# Side-chain changes in a minibinder against lmo2223

The target was the UPF0342 protein lmo2223 from Listeriaceae.

Target sequence: MAVNIYDLAHDLDKGIRETPEFISLQDAYREVNENADAKAKFERFRDVQVTIQEKQMTGQEIDDETVDVAQQVAQEVQENELIVKLMEKEQAMSTIINDLNRIIMTPLQDLYNVAND

Starting binder: SARSKAIAVFRVGLAFLQNLIDVLKQQLAEAKPSEEEERARLTERISKVQKMYDQVKRELDALLA

Backbone model:
């Protein structure tokens, strides 16, 4: 009867897990991990993304070697059907999470936008 | 479908390349004007990644036309 915001959050967690988008993501992830070539290429792609992000955060130079590797792994991912499918499903799930976050933020946005108007 | 997969392929590549370009442009904006060699290297790296981005973008636009 009384609203417990954290009970609603746990219901949302359960609901997310039951979406076709999440189930599709799980299936795509399994397919990549079951293919050694796809798994290795996906892991290299993630490693390069982490490296670029770390250099951005720490102000370290992104040198020519890093740029060359980034272009190589981008090409390898684009050519791999399993990885592309996984990244499509990740994007679809990310869109849902972003939409949910936008909804959660509306009380504060409504409060602050009224103050600005 | 084969067309839908092709579109997804190029969009994934464009998003990754755009992020790399954005990071490099941030570093160029933060480089001191007196650091001519560093600024020149960053400009060249941006140009290199931009060329690949533009090639992939042209392929995507052709599929969407």
């Amino acid at each position: 009867m009384a609203v417990n915001i954290y009970d609603l959050a746990h219901d949302l967690d359960k609901g997310i897990r039951e979406t076709p988008e999440f189930i599709s993501l799980q299936d795509a992830y399994r397919e990549v991990n079951e293919n050694a070539d796809a798994k290795a290429k996906f892991e290299r792609f993630r490693d390069v993304q982490v490296t670029i992000q770390e250099k951005q955060m720490t102000g370290q130079e992104i040198d020519d070697e890093t740029v060359d590797v980034a272009q190589q792994v981008a090409q390898e991912v684009q050519e791999n059907e399993l990885i592309v499918k996984l990244m499509e499903k990740e994007q679809a799930m990310s869109t849902i999470i972003n939409d949910l976050n936008r909804i959660i933020m509306t009380p504060l946005q409504d409060l602050y936008n009224v103050a600005n108007d | 479908s084969a067309r839908s997969k092709a579109i997804a392929v190029f969009r994934v590549g464009l998003a990754f390349l755009q992020n790399l370009i954005d990071v490099l442009k941030q570093q160029l904006a933060e480089a001191k004007p007196s650091e001519e060699e560093e600024r020149a290297r960053l400009t060249e790296r941006i140009s290199k990644v931009q060329k690949m981005y533009d090639q992939v973008k042209r392929e995507l636009d052709a599929l969407l036309a």

Every structure and every effect on binding described here was a computational prediction, not a measurement.

## 1. F16->V

The starting design, which served as the first baseline, could not be placed reliably on the target, so the contacts of its first-helix residue F16 were unknown. In mutant F16->V, predicted target binding was diminished. The mutant was no easier to place, although valine may have offered too little hydrophobic surface.

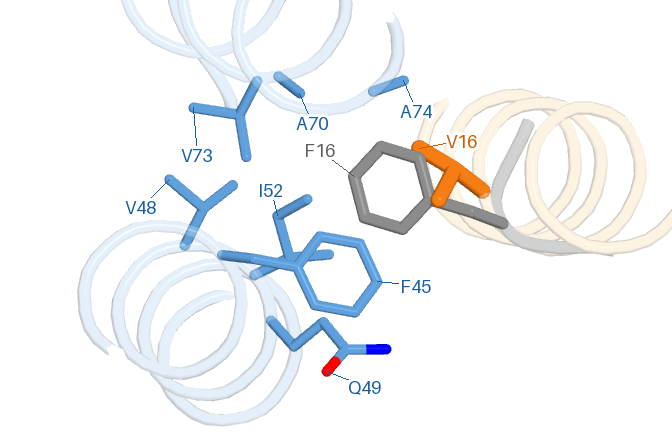
Binder mutation F16->V near target F45, V48 and I52, with the old side chain in gray, the new one in orange and target residues in blue. Each close-up shows one of several predicted models, with close polar atoms joined by dashes; some don't hold up in repeat predictions, and the text doesn't count them.

## 2. S4->Y and N19->D

Two polar residues of the binder's first helix, neither with known partners, became an aromatic and an acid. The variant with S4->Y and N19->D was expected to bind less tightly than the baseline. No dependable binding geometry emerged, and the loss could not be assigned to either mutation.

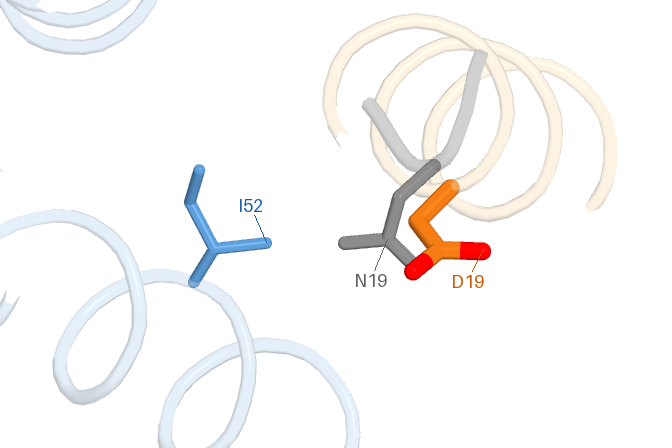
Binder mutation N19->D beside target I52.

## 3. V23->Y

Binder V23, farther along the first helix, also had no defined contacts. With V23->Y, the binder was predicted to hold the target less firmly. Its placement stayed uncertain, so whether the much larger ring crowded anything could not be judged.

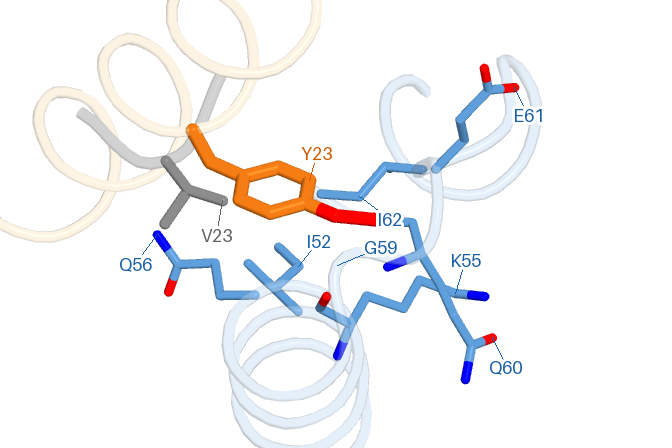
Binder mutation V23->Y among target I52, K55, Q56 and I62.

## 4. V12->F and Q27->F

Phenylalanine replaced two first-helix residues of the still unplaced binder. When V12->F and Q27->F were introduced, computed binding declined. The complex remained unresolved, and no contacts explained the decline.

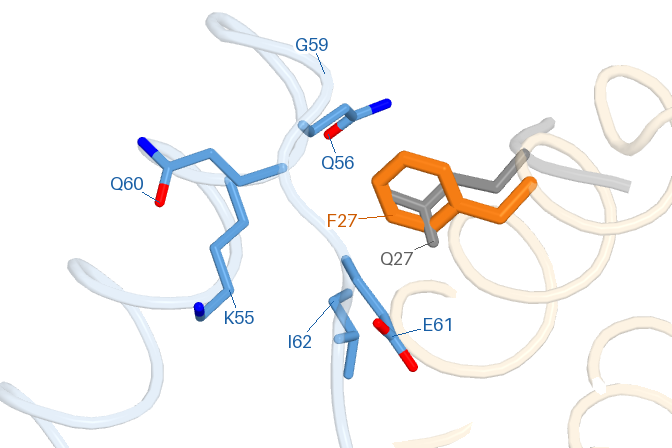
Binder mutation Q27->F near target Q56, Q60, E61 and I62.

## 5. F16->L and R45->H

This mutant shortened binder F16 in the first helix and R45 in the second, both without established partners. Against the baseline, F16->L with R45->H was predicted to make a poorer binder. With no trustworthy arrangement of the chains, the effects of losing a ring and losing a charge could not be separated.

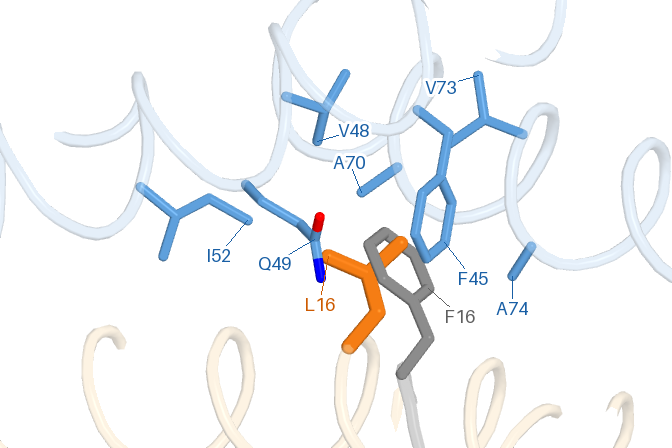
Binder mutation F16->L with target F45, V48, I52 and A74.

## 6. L24->Y

Binder L24 lay late in the first helix, its target neighbours undetermined. Mutant L24->Y showed diminished binding in the prediction. Tyrosine added bulk and a hydroxyl, but the model was too uncertain to show whether either mattered.

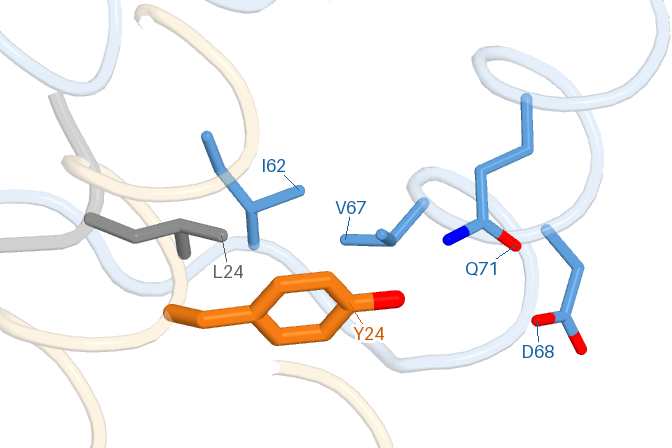
Binder mutation L24->Y near target I62, V67, D68 and Q71.

## 7. A8->L

Binder A8, early in the first helix, had no assignable contacts. The A8->L variant was expected to bind about as well as the baseline. The larger aliphatic side chain did not settle the binder onto the target and was not kept.

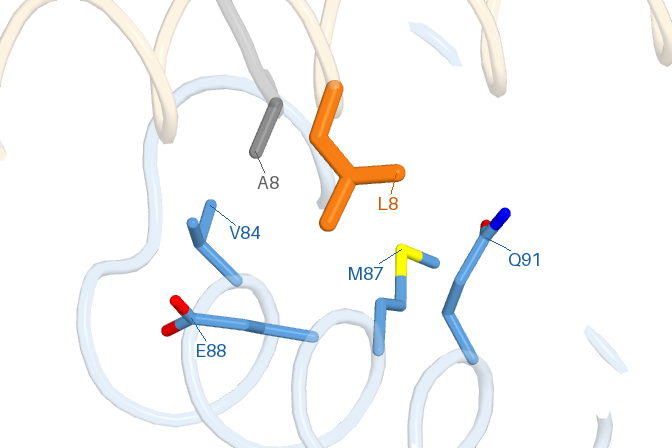
Binder mutation A8->L with target V84, M87, E88 and Q91.

## 8. A8->F

The same alanine was next exchanged for an aromatic residue. With A8->F, the modelled binder held the target about as firmly as before. This time the complex was well defined, with the ring resting against target M87, E88 and Q91. Those contacts brought no clear advantage, and the baseline stayed unchanged.

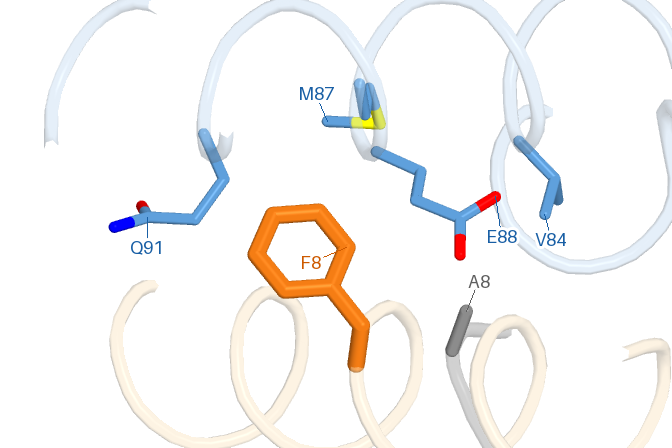
Binder mutation A8->F beside target V84, M87, E88 and Q91.

## 9. N19->T and R45->K

Binder N19 and R45, one on each helix, had no known partners in the baseline. When N19->T and R45->K were introduced, predicted binding declined. The pair conserved polarity and charge, but without a reliable complex the cause remained open.

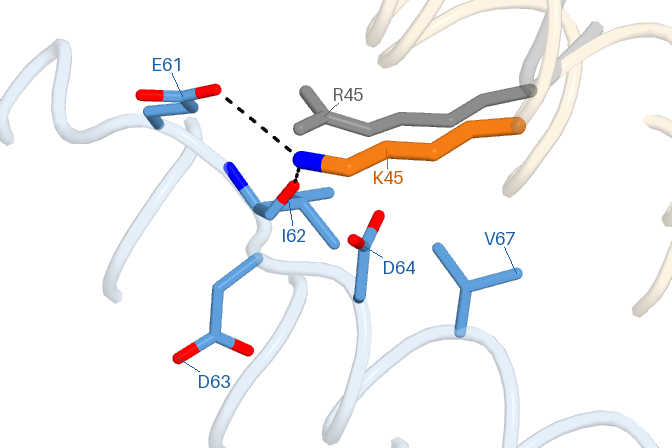
Binder mutation R45->K near target E61, D63 and D64.

## 10. K5->A

Binder K5, a long cationic residue near the start of the first helix, likewise lacked defined contacts. Against the baseline, K5->A was predicted to make a far better binder. The chains now adopted a clear arrangement, with A5 against target V84 and E88. A methyl group probably fitted this close approach of helices better than lysine, even with an acid nearby. The mutant became the baseline.

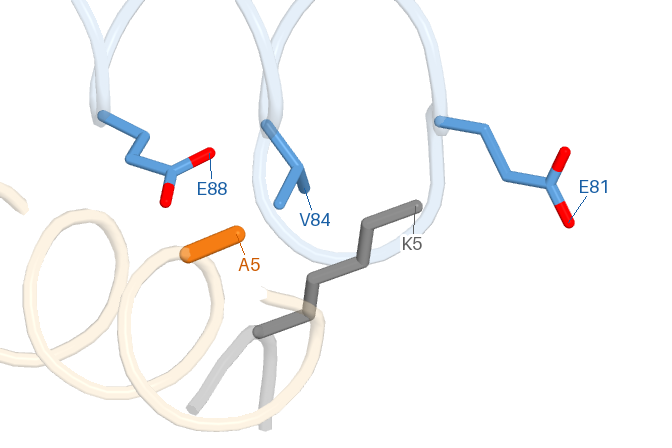
Binder mutation K5->A with target E81, V84 and E88.

## 11. A8->Y

In the new baseline, binder A8 lay against target E88 and Q91. In mutant A8->Y, predicted binding was greatly diminished. Tyrosine touched target M87, E88 and Q91 and hydrogen-bonded to Q91. However, target E88 lost its hydrogen bonds to binder S4 and the S1 backbone, and binder V12 parted from target F45.

The ring may have wedged a closely seated helix away from the target. Leucine and phenylalanine had been tolerated here, but in a design with no settled interface to disturb.

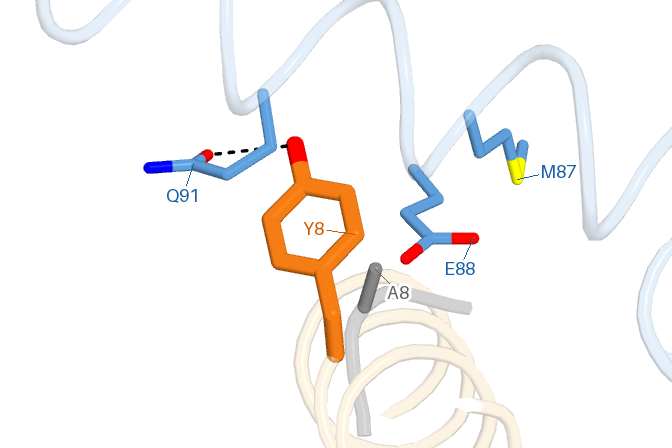
Binder mutation A8->Y beside target M87, E88 and Q91.

## 12. Q27->V

Binder Q27 formed a hydrogen bond to the backbone of Q60 in a target loop. The Q27->V variant was expected to bind far less tightly than the baseline. It could no longer be positioned with confidence. Valine has neither the reach nor the amide of glutamine, which suggested that the bond to the loop helped anchor the binder.

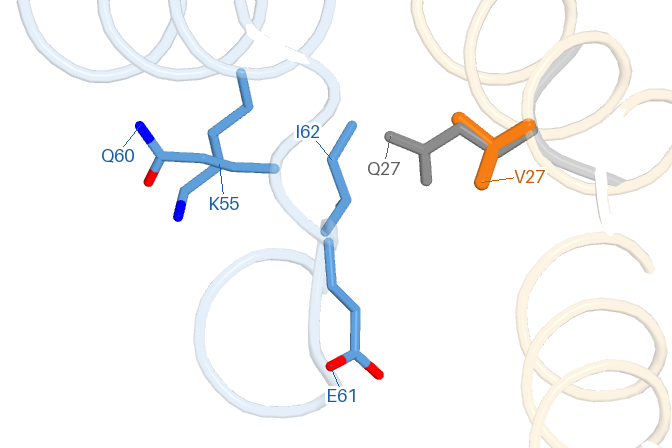
Binder mutation Q27->V, laid onto the earlier design's pose, near target K55, Q60, E61 and I62.

## 13. F10->K

Binder F10, in the first helix, rested against target Q78. With F10->K, the binder was predicted to hold the target more firmly. Lysine hydrogen-bonded to the same glutamine, whose amide probably suited a polar donor better than a hydrophobic ring. The mutation joined K5->A in the baseline.

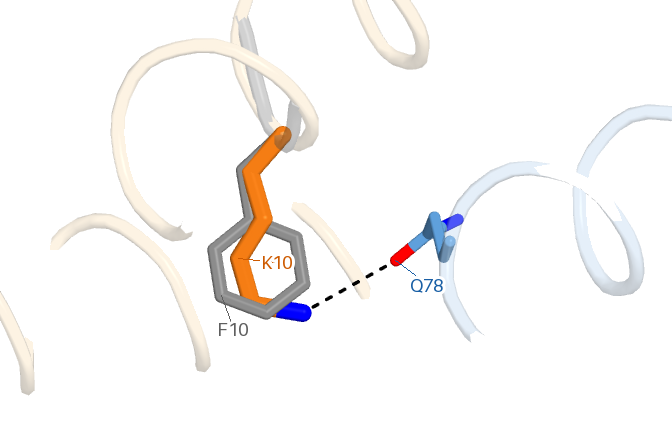
Binder mutation F10->K beside target Q78.

## 14. R45->H

From the binder's second helix, R45 formed salt bridges with target E61 and D64, hydrogen-bonded to the I62 backbone, and touched D63 and V67. When R45->H was introduced alone, computed binding declined.

Histidine hydrogen-bonded to target D64 and lay against D64 and V67, but the salt bridges were gone. Binder Q27 gained contacts with the loop, while binder L20 left target I62 and binder E38 came close to the like-charged target E61. This acidic patch apparently favored a long, positive side chain over a short, mostly neutral one.

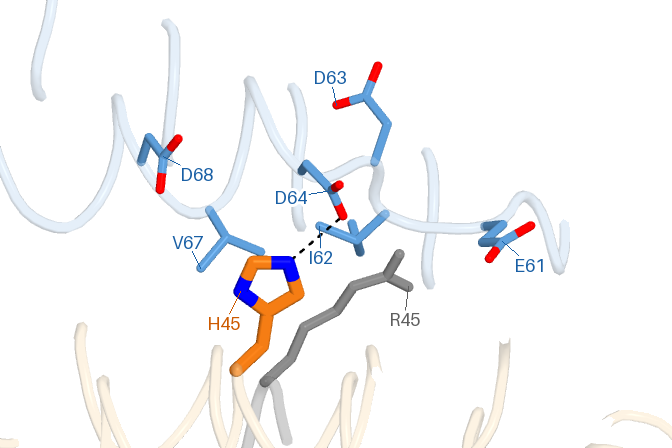
Binder mutation R45->H among target E61, I62, D64 and V67.

## 15. G13->V and E38->K

Neither binder G13, in the first helix, nor E38, in the second, touched the target consistently. Against the baseline, G13->V with E38->K was predicted to make a better binder.

V13 met target Q78, and K38 lay against target E61. Binder Q27 gained contact with E61 and a hydrogen bond to the backbone of target I62, a residue that now packed against binder R45 instead of L20. Valine may have filled a gap, and the charge reversal may have suited the acidic loop, but neither was tested alone. Both were carried forward.

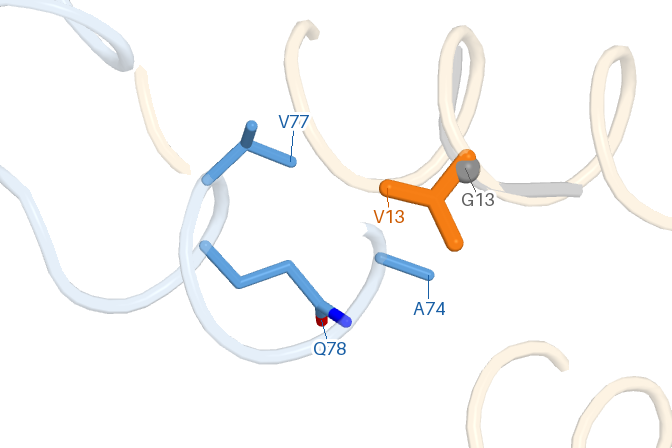
Binder mutation G13->V with target A74, V77 and Q78.

## 16. S4->R

Binder S4, at the beginning of the first helix, hydrogen-bonded to target E88. In mutant S4->R, predicted binding was essentially preserved. Arginine only grazed E88, and binder R45 lost its packing against target I62. Opposite charges in proximity evidently did not guarantee a salt bridge, and serine was retained.

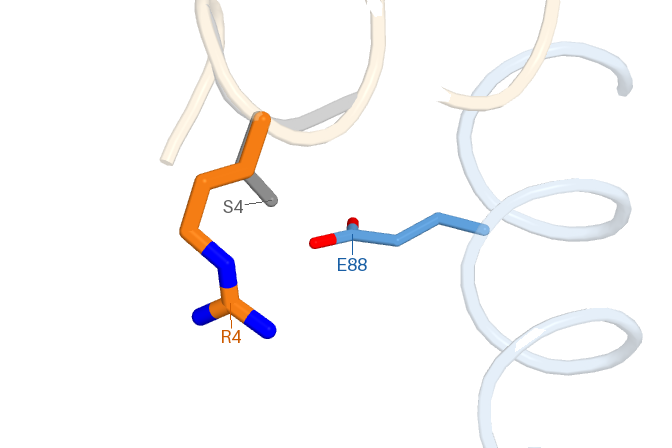
Binder mutation S4->R beside target E88.

## 17. L24->F

Binder L24 made a hydrophobic contact with target I62. The L24->F variant was expected to bind about as well as the baseline. The ring reached both target I62 and V67, while binder L20 gained contact with I62 and binder K48 with V67. In exchange, binder V23 left target I52 and I62, and binder Q26 lost its hydrogen bond to target Q56. Gains and losses seemed to cancel, and leucine stayed.

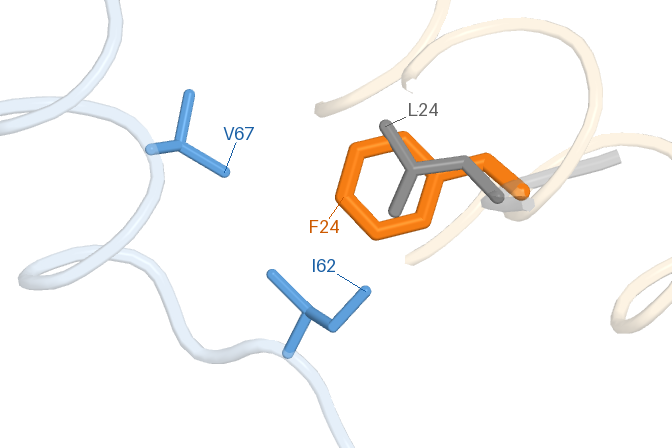
Binder mutation L24->F near target I62 and V67.

## 18. F16->L

Binder F16 sat among target helix residues F45, V48, Q49, I52, A70 and A74. With F16->L alone, the modelled binder held the target about as firmly. Leucine touched only F45 and V48, but binder V13 gained contact with target A74, and binder V49 with target V67. Leucine may have been large enough for neighbouring packing to compensate, whereas the smaller valine had fared worse in the starting design. The baseline kept F16.

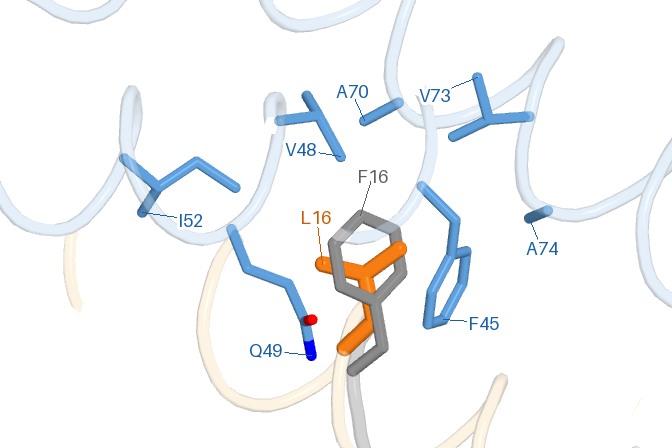
Binder mutation F16->L among target F45, V48, Q49, I52, A70 and A74.

## 19. K48->H

Binder K48, in the second helix, formed a salt bridge with target D68 and met target Q71 through packing and a backbone hydrogen bond. Against the baseline, K48->H was predicted to leave binding about unchanged.

Histidine scarcely reached Q71. Binder V23 left target I52, and binder Q26 and Q27 lost their hydrogen bonds to target Q56 and the Q60 backbone, respectively. Possibly in compensation, binder L20 and L24 reached target V67, and binder K38 formed a salt bridge with target E61. The mutation was not adopted.

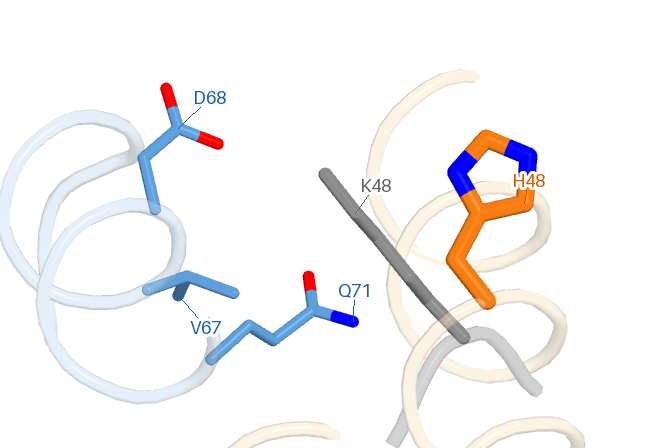
Binder mutation K48->H with target V67, D68 and Q71.

## The best design and what the target favored

The best design carried K5->A, F10->K, G13->V and E38->K. It had a confidently modelled interface and was predicted to bind far better than the start.

Final binder: SARSAAIAVKRVVLAFLQNLIDVLKQQLAEAKPSEEEKRARLTERISKVQKMYDQVKRELDALLA

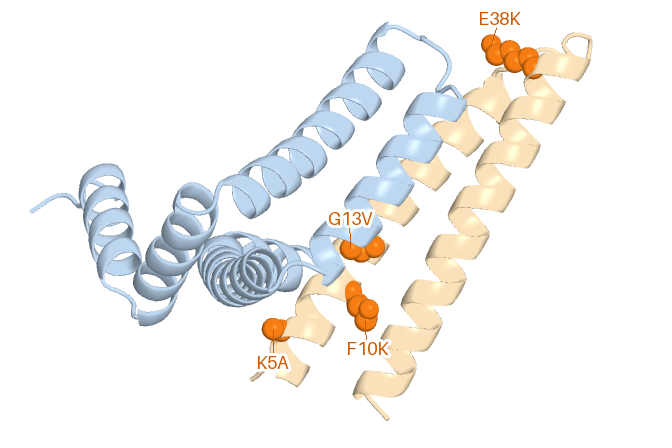
The final complex, with the target in pale blue, the binder in pale orange and side chains that differ from the start as orange spheres.

The predictions favored small residues where the binder's first helix approached target V84, E88 and Q91. Alanine at position 5 gave the largest gain, beside A8 and the hydrogen-bonding S4. Farther along, the modelled interface rested on a hydrophobic strip of binder V9, V12, F16, L20, V23 and L24, which tolerated leucine at 16 or phenylalanine at 24. Facing target Q78, lysine was preferred to phenylalanine at binder position 10, while the neighbouring V13 was tested only together with K38.

At the target's acidic loop and the adjoining helix, the predictions favored hydrogen-bond donors and positive charge: binder Q27 for the loop backbone, R45 for target E61 and D64, and K38 and R41 beside E61. Binder K48 and M52 extended the interface around target Q71, although the K48 salt bridge appeared dispensable.

The choices to avoid, on these predictions, were lysine at binder position 5, tyrosine at 8, valine at 27 and histidine at 45. Valine at 16 and tyrosine at 23 or 24 were also disfavored, though they were tried only in the starting design, where no contacts could explain why.